The target is the small subunit of NADH-dependent nitrite reductase from Bacillales, a component of the enzyme that reduces nitrite to ammonium. The site considered here combines its N-terminal segment with neighbouring strands and loops, presenting exposed backbone, hydrophobic side chains and scattered charges.

Target sequence: MSVTREMVKVMRLEELKPQIGKEVRVGDESVALFRLSNGEVRAVSNRCPHKNGPLAEGIVSGEFVFCPLHDWKISLTTGEVQKPDDGCIQTYETAVIDGYVYIGGLKEHEKHHPDR

The binder is an antibody Fv, with these starting sequences: VH: QVQLVESGGGVVRPGRSLRLSCAASGFTLSDYLNNWVRQAPGKGLEWVAYIDFLGTKKYYRDSVKGRFTISRDDSKNTLYLQMNSLRTEDTAVYYCARETVGDLFNEDKDPGMDVWGLGTTVTVSS VL: DIVMTQSPLSLSVTPGEPASISCRSSQSLKNIFGFIKLDWYLQKPGHSPQLLIYLASKRASGVPDRFSGSGSGTEYTLKISRVEAEDVGVYYCMQSLEVPLTFGQGTKLEIK

Here is the predicted structure of the unmutated complex.
Amino acid sequence: MSVTREMVKVMRLEELKPQIGKEVRVGDESVALFRLSNGEVRAVSNRCPHKNGPLAEGIVSGEFVFCPLHDWKISLTTGEVQKPDDGCIQTYETAVIDGYVYIGGLKEHEKHHPDR
Amino acid sequence: QVQLVESGGGVVRPGRSLRLSCAASGFTLSDYLNNWVRQAPGKGLEWVAYIDFLGTKKYYRDSVKGRFTISRDDSKNTLYLQMNSLRTEDTAVYYCARETVGDLFNEDKDPGMDVWGLGTTVTVSS
Amino acid sequence: DIVMTQSPLSLSVTPGEPASISCRSSQSLKNIFGFIKLDWYLQKPGHSPQLLIYLASKRASGVPDRFSGSGSGTEYTLKISRVEAEDVGVYYCMQSLEVPLTFGQGTKLEIK
């Protein structure tokens, strides 16, 4: 698998208020940014898998966002839609450097499971 | 005022080691991606390696992987290239180059390798 | 690895005439955000490389507007509208989309 080199500075960290999502447009992509209550930053596609609801406008609780159109519960860490709904969204790598938020390349959607 | 200065080149026999240094002034190396690029005599440019902002992710061209190690000392604002098991095909001028990434917040920044050192010459011959 | 192929490899131009240099990539250089990760560099005789064009078409700071870049997909062009004596050197395209970063072979520009 080739290593891609996406890295873009997008905003000051202080503009990303805890638990309030913010949309940024990065080229052709609409990305929703969140600062979790633990201080960590998450970047996901702003389009909910169902009808493209704007996730940056969703209510945040813990590591989850609730899509404003249909209340789909989506993990900001994994991009997975929680039961009873189904689907996933793209997640992006993030970094905070010198008080600025950077968006990187695509984050791995599935982690290795322990083999039996 | 912004400057990169390479040093540590020399003439060595195959199988030996050299350590290149790249001292930065006028800016902080850890705010950028940092590259080594080489140029064999009479040949074109060839990317060698880069190190990320945090100094934890390091990438190499296949022909040097396992032999070369890129590193950075933030207290000295200096980039390094440790070159082990040198071969005649490693003979080149070695440049360090800082790389500015895309910046949607400040449109005045030019992404790319915007500052280069003067180069240091490595000659590997028997 | 992404192969970058330049043409011509050598170009001799009368001062004041235009010049055009082509660069072909073995695959699209557009990243996941739609940015085209193609740079142009100039290495003047006896000097280090310097950035001319980034994102296929944007001029770096301090680069004269007689330099322009264009292209998409796998084909890119650097144009100099009126060549001056200071433009002598070797021009390289480079992809920065993925590791390893790769340069074209270079195009040597000479004055007639």

All structures and outcomes described here are computed predictions, and none has been measured experimentally. Numbering runs sequentially along each chain rather than by an antibody scheme. Binder residues are marked VH or VL, and unmarked residues belong to the target.

In the starting model, CDR-H3 forms backbone hydrogen bonds with Lys9, CDR-L1 covers the surface around Val26 and Tyr92, and both chains surround Arg5, which forms a salt bridge with VH Glu99. Each mutant is built from and compared with the reference, the best design up to that point, beginning with this one.

## VH Phe53 to Leu and VH Phe105 to Tyr

Changing VH Phe53 to Leu and VH Phe105 to Tyr gives a mutant that scores above the starting design. In CDR-H2, the leucine keeps the old ring's contacts with Ile97 and Tyr102 and also reaches Met7. In CDR-H3, the tyrosine lies against Lys9, Arg12 and Tyr100, as the phenylalanine does. A branched aliphatic side chain may fit the first patch better, but neither mutation is tested alone. Both enter the new reference.

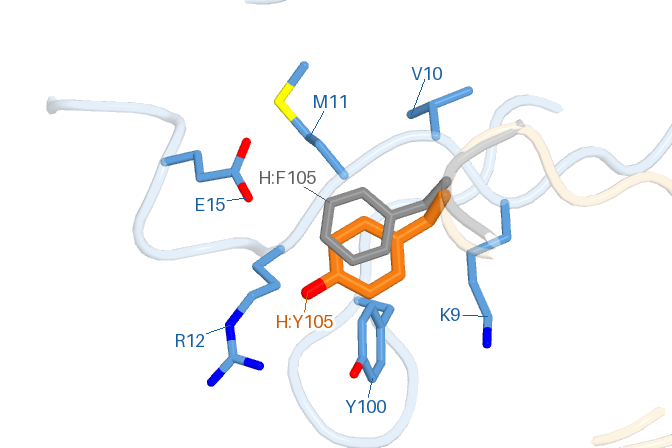
VH Phe105 to Tyr, with the old side chain in gray, the new one in orange, and target residues, including Lys9, Arg12 and Tyr100, in blue. Here and below, any dashes link polar atoms that lie close in one sampled model; the text counts only contacts that most of the models share.

## VH Asp103 to Pro

VH Asp103 to Pro is predicted to be severely damaging. This CDR-H3 aspartate rests against Lys9 and forms a salt bridge with it, whereas proline makes no persistent contact with the target. The neighbours suffer too: VH Gly102 loses its backbone hydrogen bond to Lys9, and VH Leu104 leaves Val10. Proline probably costs both the charge pairing and the local loop shape, since its ring restricts the backbone. The aspartate stays.

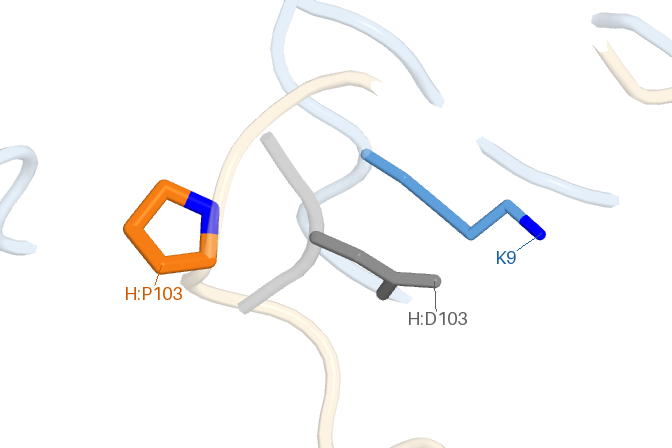
VH Asp103 to Pro, beside target Lys9.

## VL Leu97 to Gln and VL Glu98 to Asp

With VL Leu97 to Gln and VL Glu98 to Asp, both in CDR-L3, the mutant scores below the reference. Glutamine preserves the backbone hydrogen bond to Arg5. Aspartate, like the longer glutamate, touches and hydrogen-bonds to Ser2, and it adds a contact with Thr4. The contacts do not explain the decline, and neither mutation is kept.

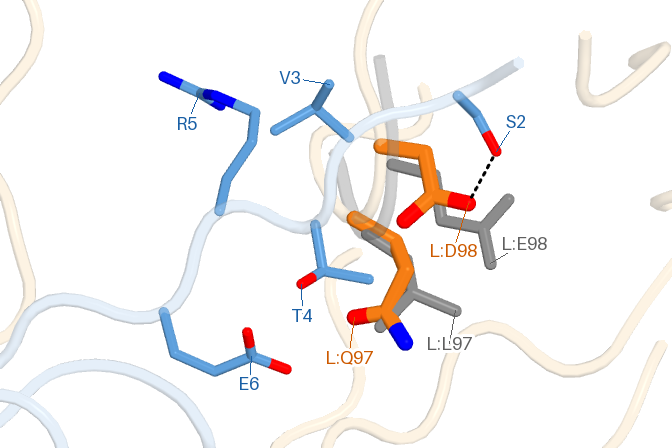
VL Leu97 to Gln and VL Glu98 to Asp, along the target segment from Ser2 to Glu6.

## VH Leu104 to Phe

The mutant carrying VH Leu104 to Phe is predicted to bind more weakly. In the reference, this CDR-H3 leucine sits among Val8, Val10 and Val26 while its backbone bonds to Lys9. Phenylalanine retains all of this except the contact with Val10. Although both side chains are hydrophobic, a rigid, flat ring may adapt less well to a surface of branched valines. The reference is unchanged.

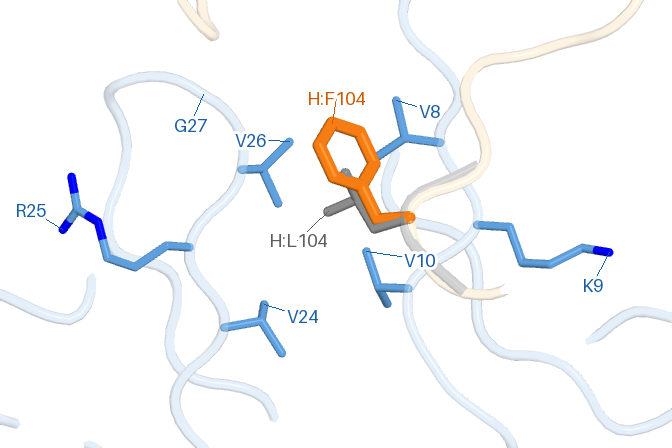
VH Leu104 to Phe, near target Val8, Val10 and Val26.

## VH Leu104 to Gln

VH Leu104 to Gln is predicted to be tolerated, scoring about level with the reference. Glutamine keeps the Val8 contact and the backbone bond to Lys9, gives up Val10 and Val26, and hydrogen-bonds to the backbone of Arg25. Nearby, VH Gly102 gains a backbone bond to Met7, and VH Tyr105 reaches Met11. These additions plausibly offset the lost packing, suggesting that the position need not be strictly hydrophobic. With no clear gain, leucine remains.

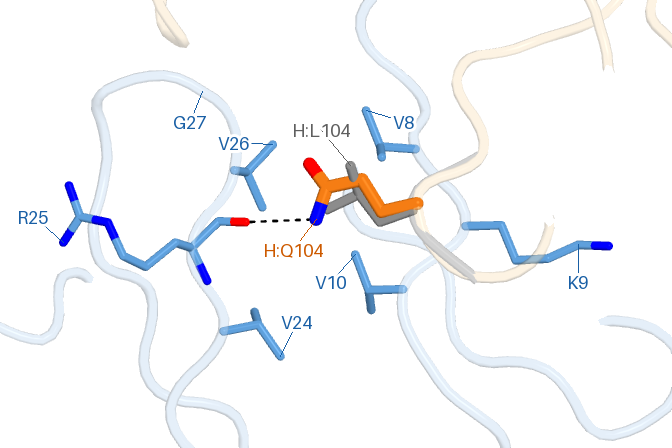
VH Leu104 to Gln, with target Val8, Val10, Arg25 and Val26.

## VH Leu104 to Tyr

Mutating VH Leu104 to Tyr is predicted to be damaging. Like phenylalanine, tyrosine holds on to Val8, Val26 and the Lys9 backbone but loses Val10, and its hydroxyl finds no hydrogen-bonding partner on the target. A new contact between VH Tyr105 and Met11 is apparently too little compensation. The agreement between these aromatic mutants points to size or shape as the difficulty, and leucine is again retained.

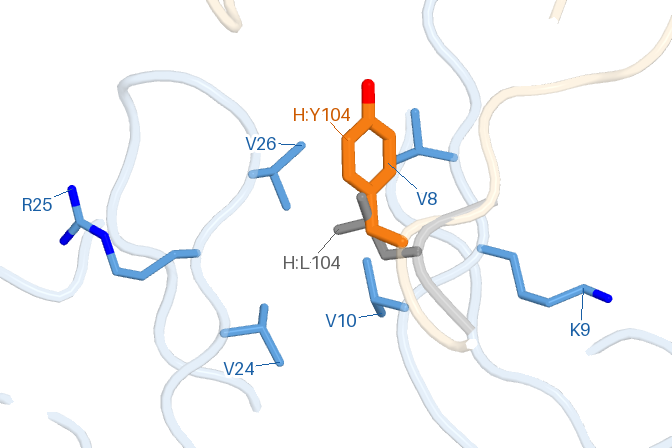
VH Leu104 to Tyr, beside target Val8 to Val10 and Val24 to Val26.

## VH Asp103 to His

VH Asp103 to His scores below the reference. Histidine still leans on Lys9, but the salt bridge is gone. Other losses include the hydrogen bond from VL Ser96 to Arg5, although VL Phe33 gains a contact with Val8. A mostly neutral imidazole is probably a poor replacement for a carboxylate beside lysine. The penalty is smaller than with proline, perhaps because the loop's backbone bonds survive, but the mutation is set aside.

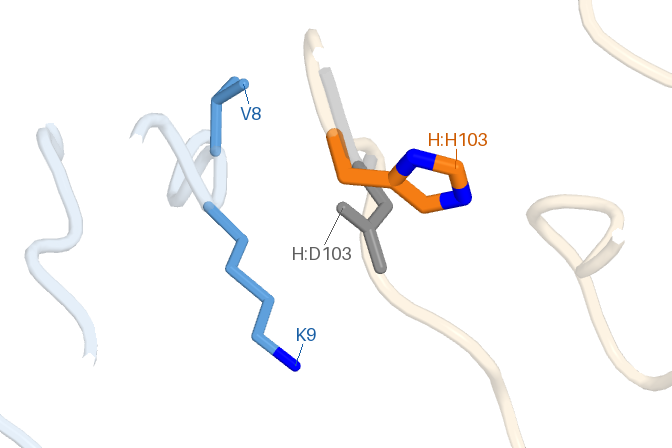
VH Asp103 to His, next to target Val8 and Lys9.

## VH Leu53 to Asn and VL Phe35 to Leu

Combining VH Leu53 to Asn with VL Phe35 to Leu gives a mutant predicted to bind much more weakly. Asparagine leaves the hydrophobic patch of Met7, Ile97 and Tyr102 and engages the N-terminus instead, bonding to the backbone of Met1 and Val3. In CDR-L1, the smaller leucine keeps Gly27 but no longer reaches Val26, while VL Asn31 and VL Ile32 lose Glu6. Reduced hydrophobic packing on either chain could be responsible. Neither mutation is carried forward.

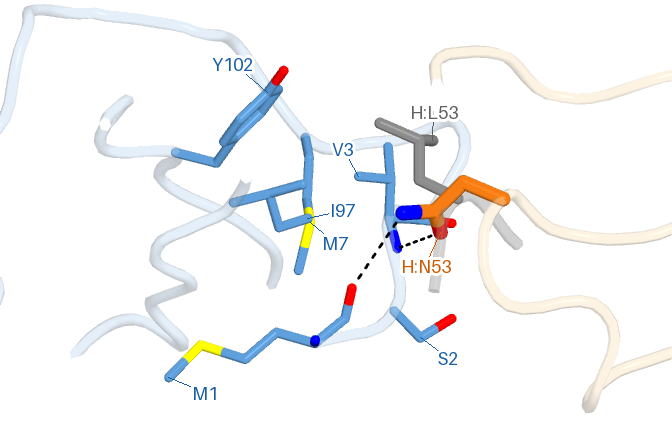
VH Leu53 to Asn, with target Met1 to Val3, Met7, Ile97 and Tyr102.

## VH Leu104 to Trp and VL Glu98 to Ser

Together, VH Leu104 to Trp and VL Glu98 to Ser score far below the reference. Tryptophan repeats the aromatic pattern, retaining Val8, Val26 and the Lys9 backbone bond without Val10. Serine loses the glutamate's hold on Ser2 and only grazes Arg5. VH Tyr105 gains contacts with Val10, Met11 and Glu15, but VH Tyr59 parts from Val3 and CDR-L1 loses packing against Glu6. The bulky indole probably contributes, though its share cannot be separated from that of the serine. Both are dropped.

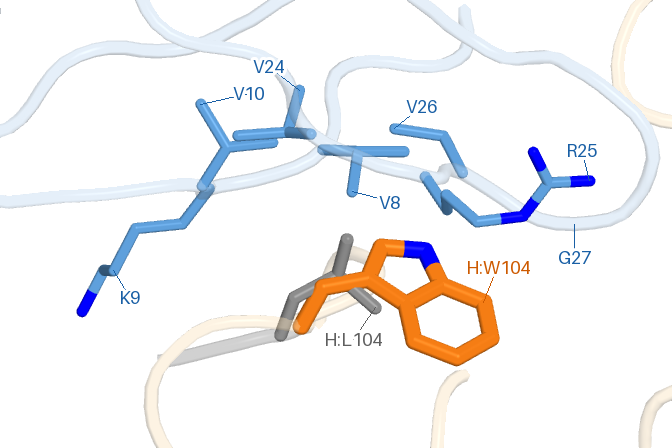
VH Leu104 to Trp, near target Val8, Lys9, Val10 and Val26.

## VL Asn31 to Lys and VL Leu97 to Ala

The pairing of VL Asn31 to Lys with VL Leu97 to Ala is predicted to be strongly damaging. In CDR-L1, lysine turns a simple contact with Glu6 into a salt bridge. Alanine, however, lacks the leucine's backbone bond to Arg5, and CDR-H2 rearranges its contacts, with VH Leu53 trading Met7 and Ile97 for Val3. The interface seems to shift in a way that outweighs any benefit from the new charge pair, and either mutation could be the cause. The reference stands.

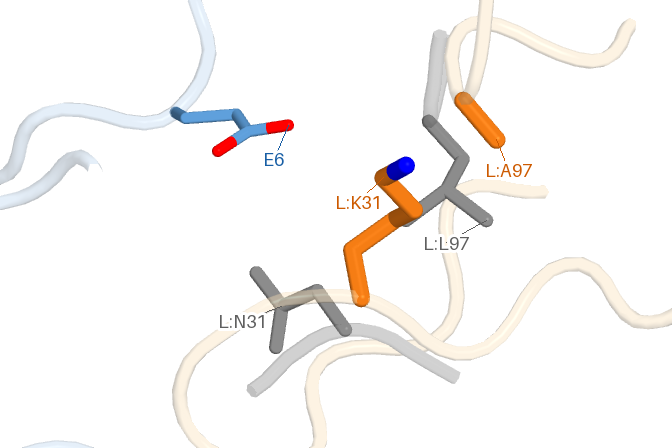
VL Asn31 to Lys and VL Leu97 to Ala, shown with target Glu6.

## VH Tyr105 to Leu and VL Asn31 to Asp

With VH Tyr105 to Leu and VL Asn31 to Asp, the mutant is predicted to bind more tightly. Leucine keeps Lys9 and Tyr100 and exchanges Arg12 for Val10 and Met11, hydrophobic partners that suit an aliphatic side chain, although VH Leu104 loses Val26. The aspartate brings a negative charge close to Glu6, which is normally unfavorable, yet neighbouring VL Ile32 gains a backbone hydrogen bond to that same glutamate. The gain may come from the packing, the hydrogen bond or both. This double mutant becomes the reference.

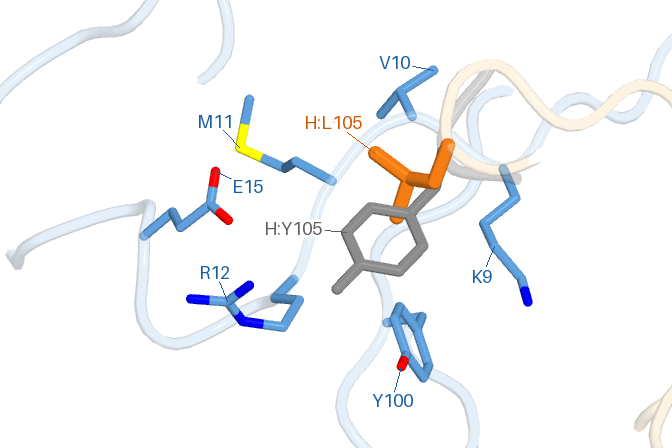
VH Tyr105 to Leu, among target Lys9, Val10, Met11, Arg12 and Tyr100.

## VH Leu33 to Tyr and VL Phe33 to Ile

Changing VH Leu33 to Tyr and VL Phe33 to Ile yields a mutant that scores far below the new reference. In CDR-H1, where leucine only brushes Arg5, tyrosine bonds to the Arg5 backbone and lies against Arg5 and Glu6. In CDR-L1, isoleucine keeps Val26, Glu29, Tyr92 and the backbone bond to Asp28, but lacks the ring's contacts with Glu6 and Ile103. VL Ile32 also lets go of Glu6. A loosened CDR-L1 is a plausible cause, although the tyrosine cannot be cleared. Neither mutation is adopted.

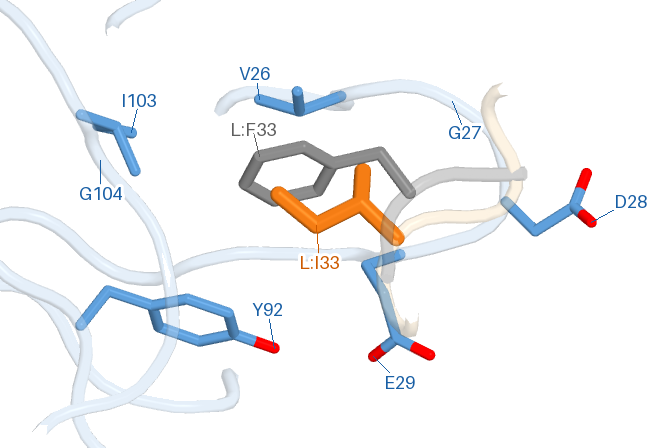
VL Phe33 to Ile, with target Val26, Asp28, Glu29, Tyr92 and Ile103.

## VL Phe33 to His

On its own, VL Phe33 to His is predicted to be highly damaging. Histidine preserves the backbone bond to Asp28, still touches Glu6, Val26 and Tyr92, and adds a hydrogen bond to the Glu6 backbone. It loses Glu29 and Ile103, however, and VL Ile32 loses its own hydrogen bond to Glu6. Both replacements at this position miss Ile103, which suggests that the site needs a large nonpolar ring to fill it. Phenylalanine stays.

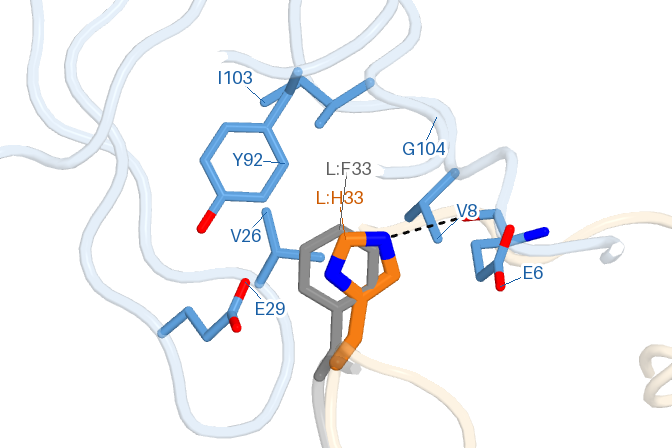
VL Phe33 to His, among target Glu6, Val26, Glu29, Tyr92 and Ile103.

## VH Gly102 to Ile

VH Gly102 to Ile is predicted to be advantageous. Glycine offers only its backbone hydrogen bond to Lys9, while isoleucine keeps that bond and lays a side chain against Val8. Elsewhere in CDR-H3, VH Val101 gains Tyr102 and VH Leu104 recovers Val26. Contacts of VH Leu53 with Met7 and VH Leu105 with Lys9 are lost. The likely benefit is extra buried hydrophobic surface with the backbone pairing intact, and the mutation joins the reference.

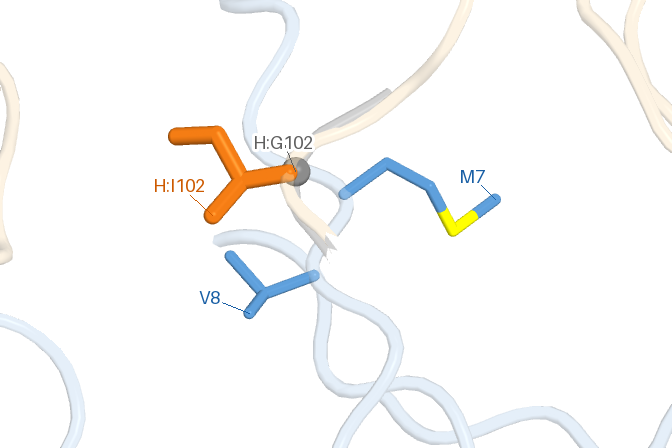
VH Gly102 to Ile, beside target Met7 and Val8.

## VH Ser30 to Ile

VH Ser30 to Ile scores about the same as the reference. This CDR-H1 serine lies at the rim of the interface, just within reach of Ile97, and isoleucine makes only glancing contact with Ile97 and Asp98. A hydrophobic side chain presumably adds little where so little of it meets the target. Serine is retained.

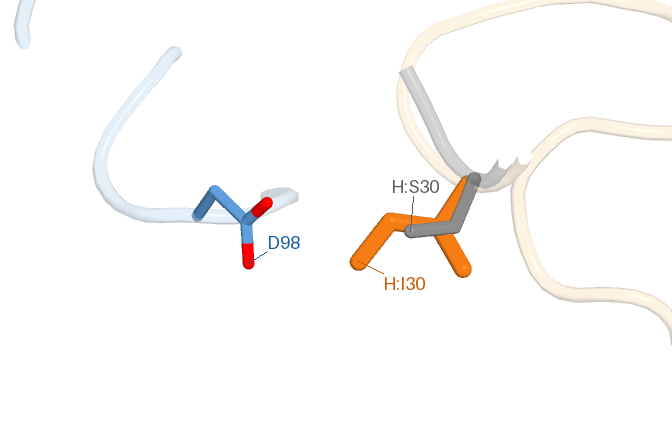
VH Ser30 to Ile, near target Asp98.

## The resulting design

The best design of the series has these sequences: VH: QVQLVESGGGVVRPGRSLRLSCAASGFTLSDYLNNWVRQAPGKGLEWVAYIDLLGTKKYYRDSVKGRFTISRDDSKNTLYLQMNSLRTEDTAVYYCARETVIDLLNEDKDPGMDVWGLGTTVTVSS VL: DIVMTQSPLSLSVTPGEPASISCRSSQSLKDIFGFIKLDWYLQKPGHSPQLLIYLASKRASGVPDRFSGSGSGTEYTLKISRVEAEDVGVYYCMQSLEVPLTFGQGTKLEIK

It differs from the start by VH Phe53 to Leu, VH Gly102 to Ile, VH Phe105 to Leu and VL Asn31 to Asp. It scores far above the starting design, and its interface is modelled with confidence.

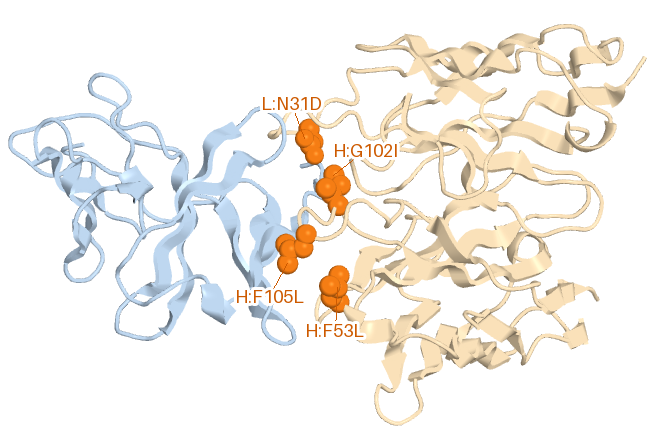
The whole final complex, with the target in pale blue, the binder in pale orange and the side chains that differ from the start as orange spheres.

## What the target asks of a binder

The predictions favor a CDR-H3 that pairs with the backbone of Lys9, meets its charge with VH Asp103, and covers the nearby hydrophobic surface with aliphatic side chains. VH Ile102 lies on Val8, VH Leu104 among the valines, and VH Leu105 against Val10, Met11 and Tyr100. Glutamine is tolerated at VH 104. On the other chain they favor VL Phe33, whose ring reaches Val26, Tyr92 and Ile103.

The best model also holds Arg5 between VH Tyr50, VH Glu99 and CDR-L3, and places VH Leu53 on Ile97 and Tyr102. Support for VH Leu53, VH Leu105, VL Asp31 and VL Phe35 comes only from paired mutations, so these choices are less certain.

The predictions disfavor aromatic rings at VH 104, proline or histidine at VH 103, and smaller or more polar replacements for VL Phe33. Every mutant altering VL Leu97 or VL Glu98 also scores lower, though none isolates a single change. An added hydrogen bond or salt bridge is no assurance of a gain here: the predictions lean toward well-fitted hydrophobic contact that leaves the existing backbone bonds in place.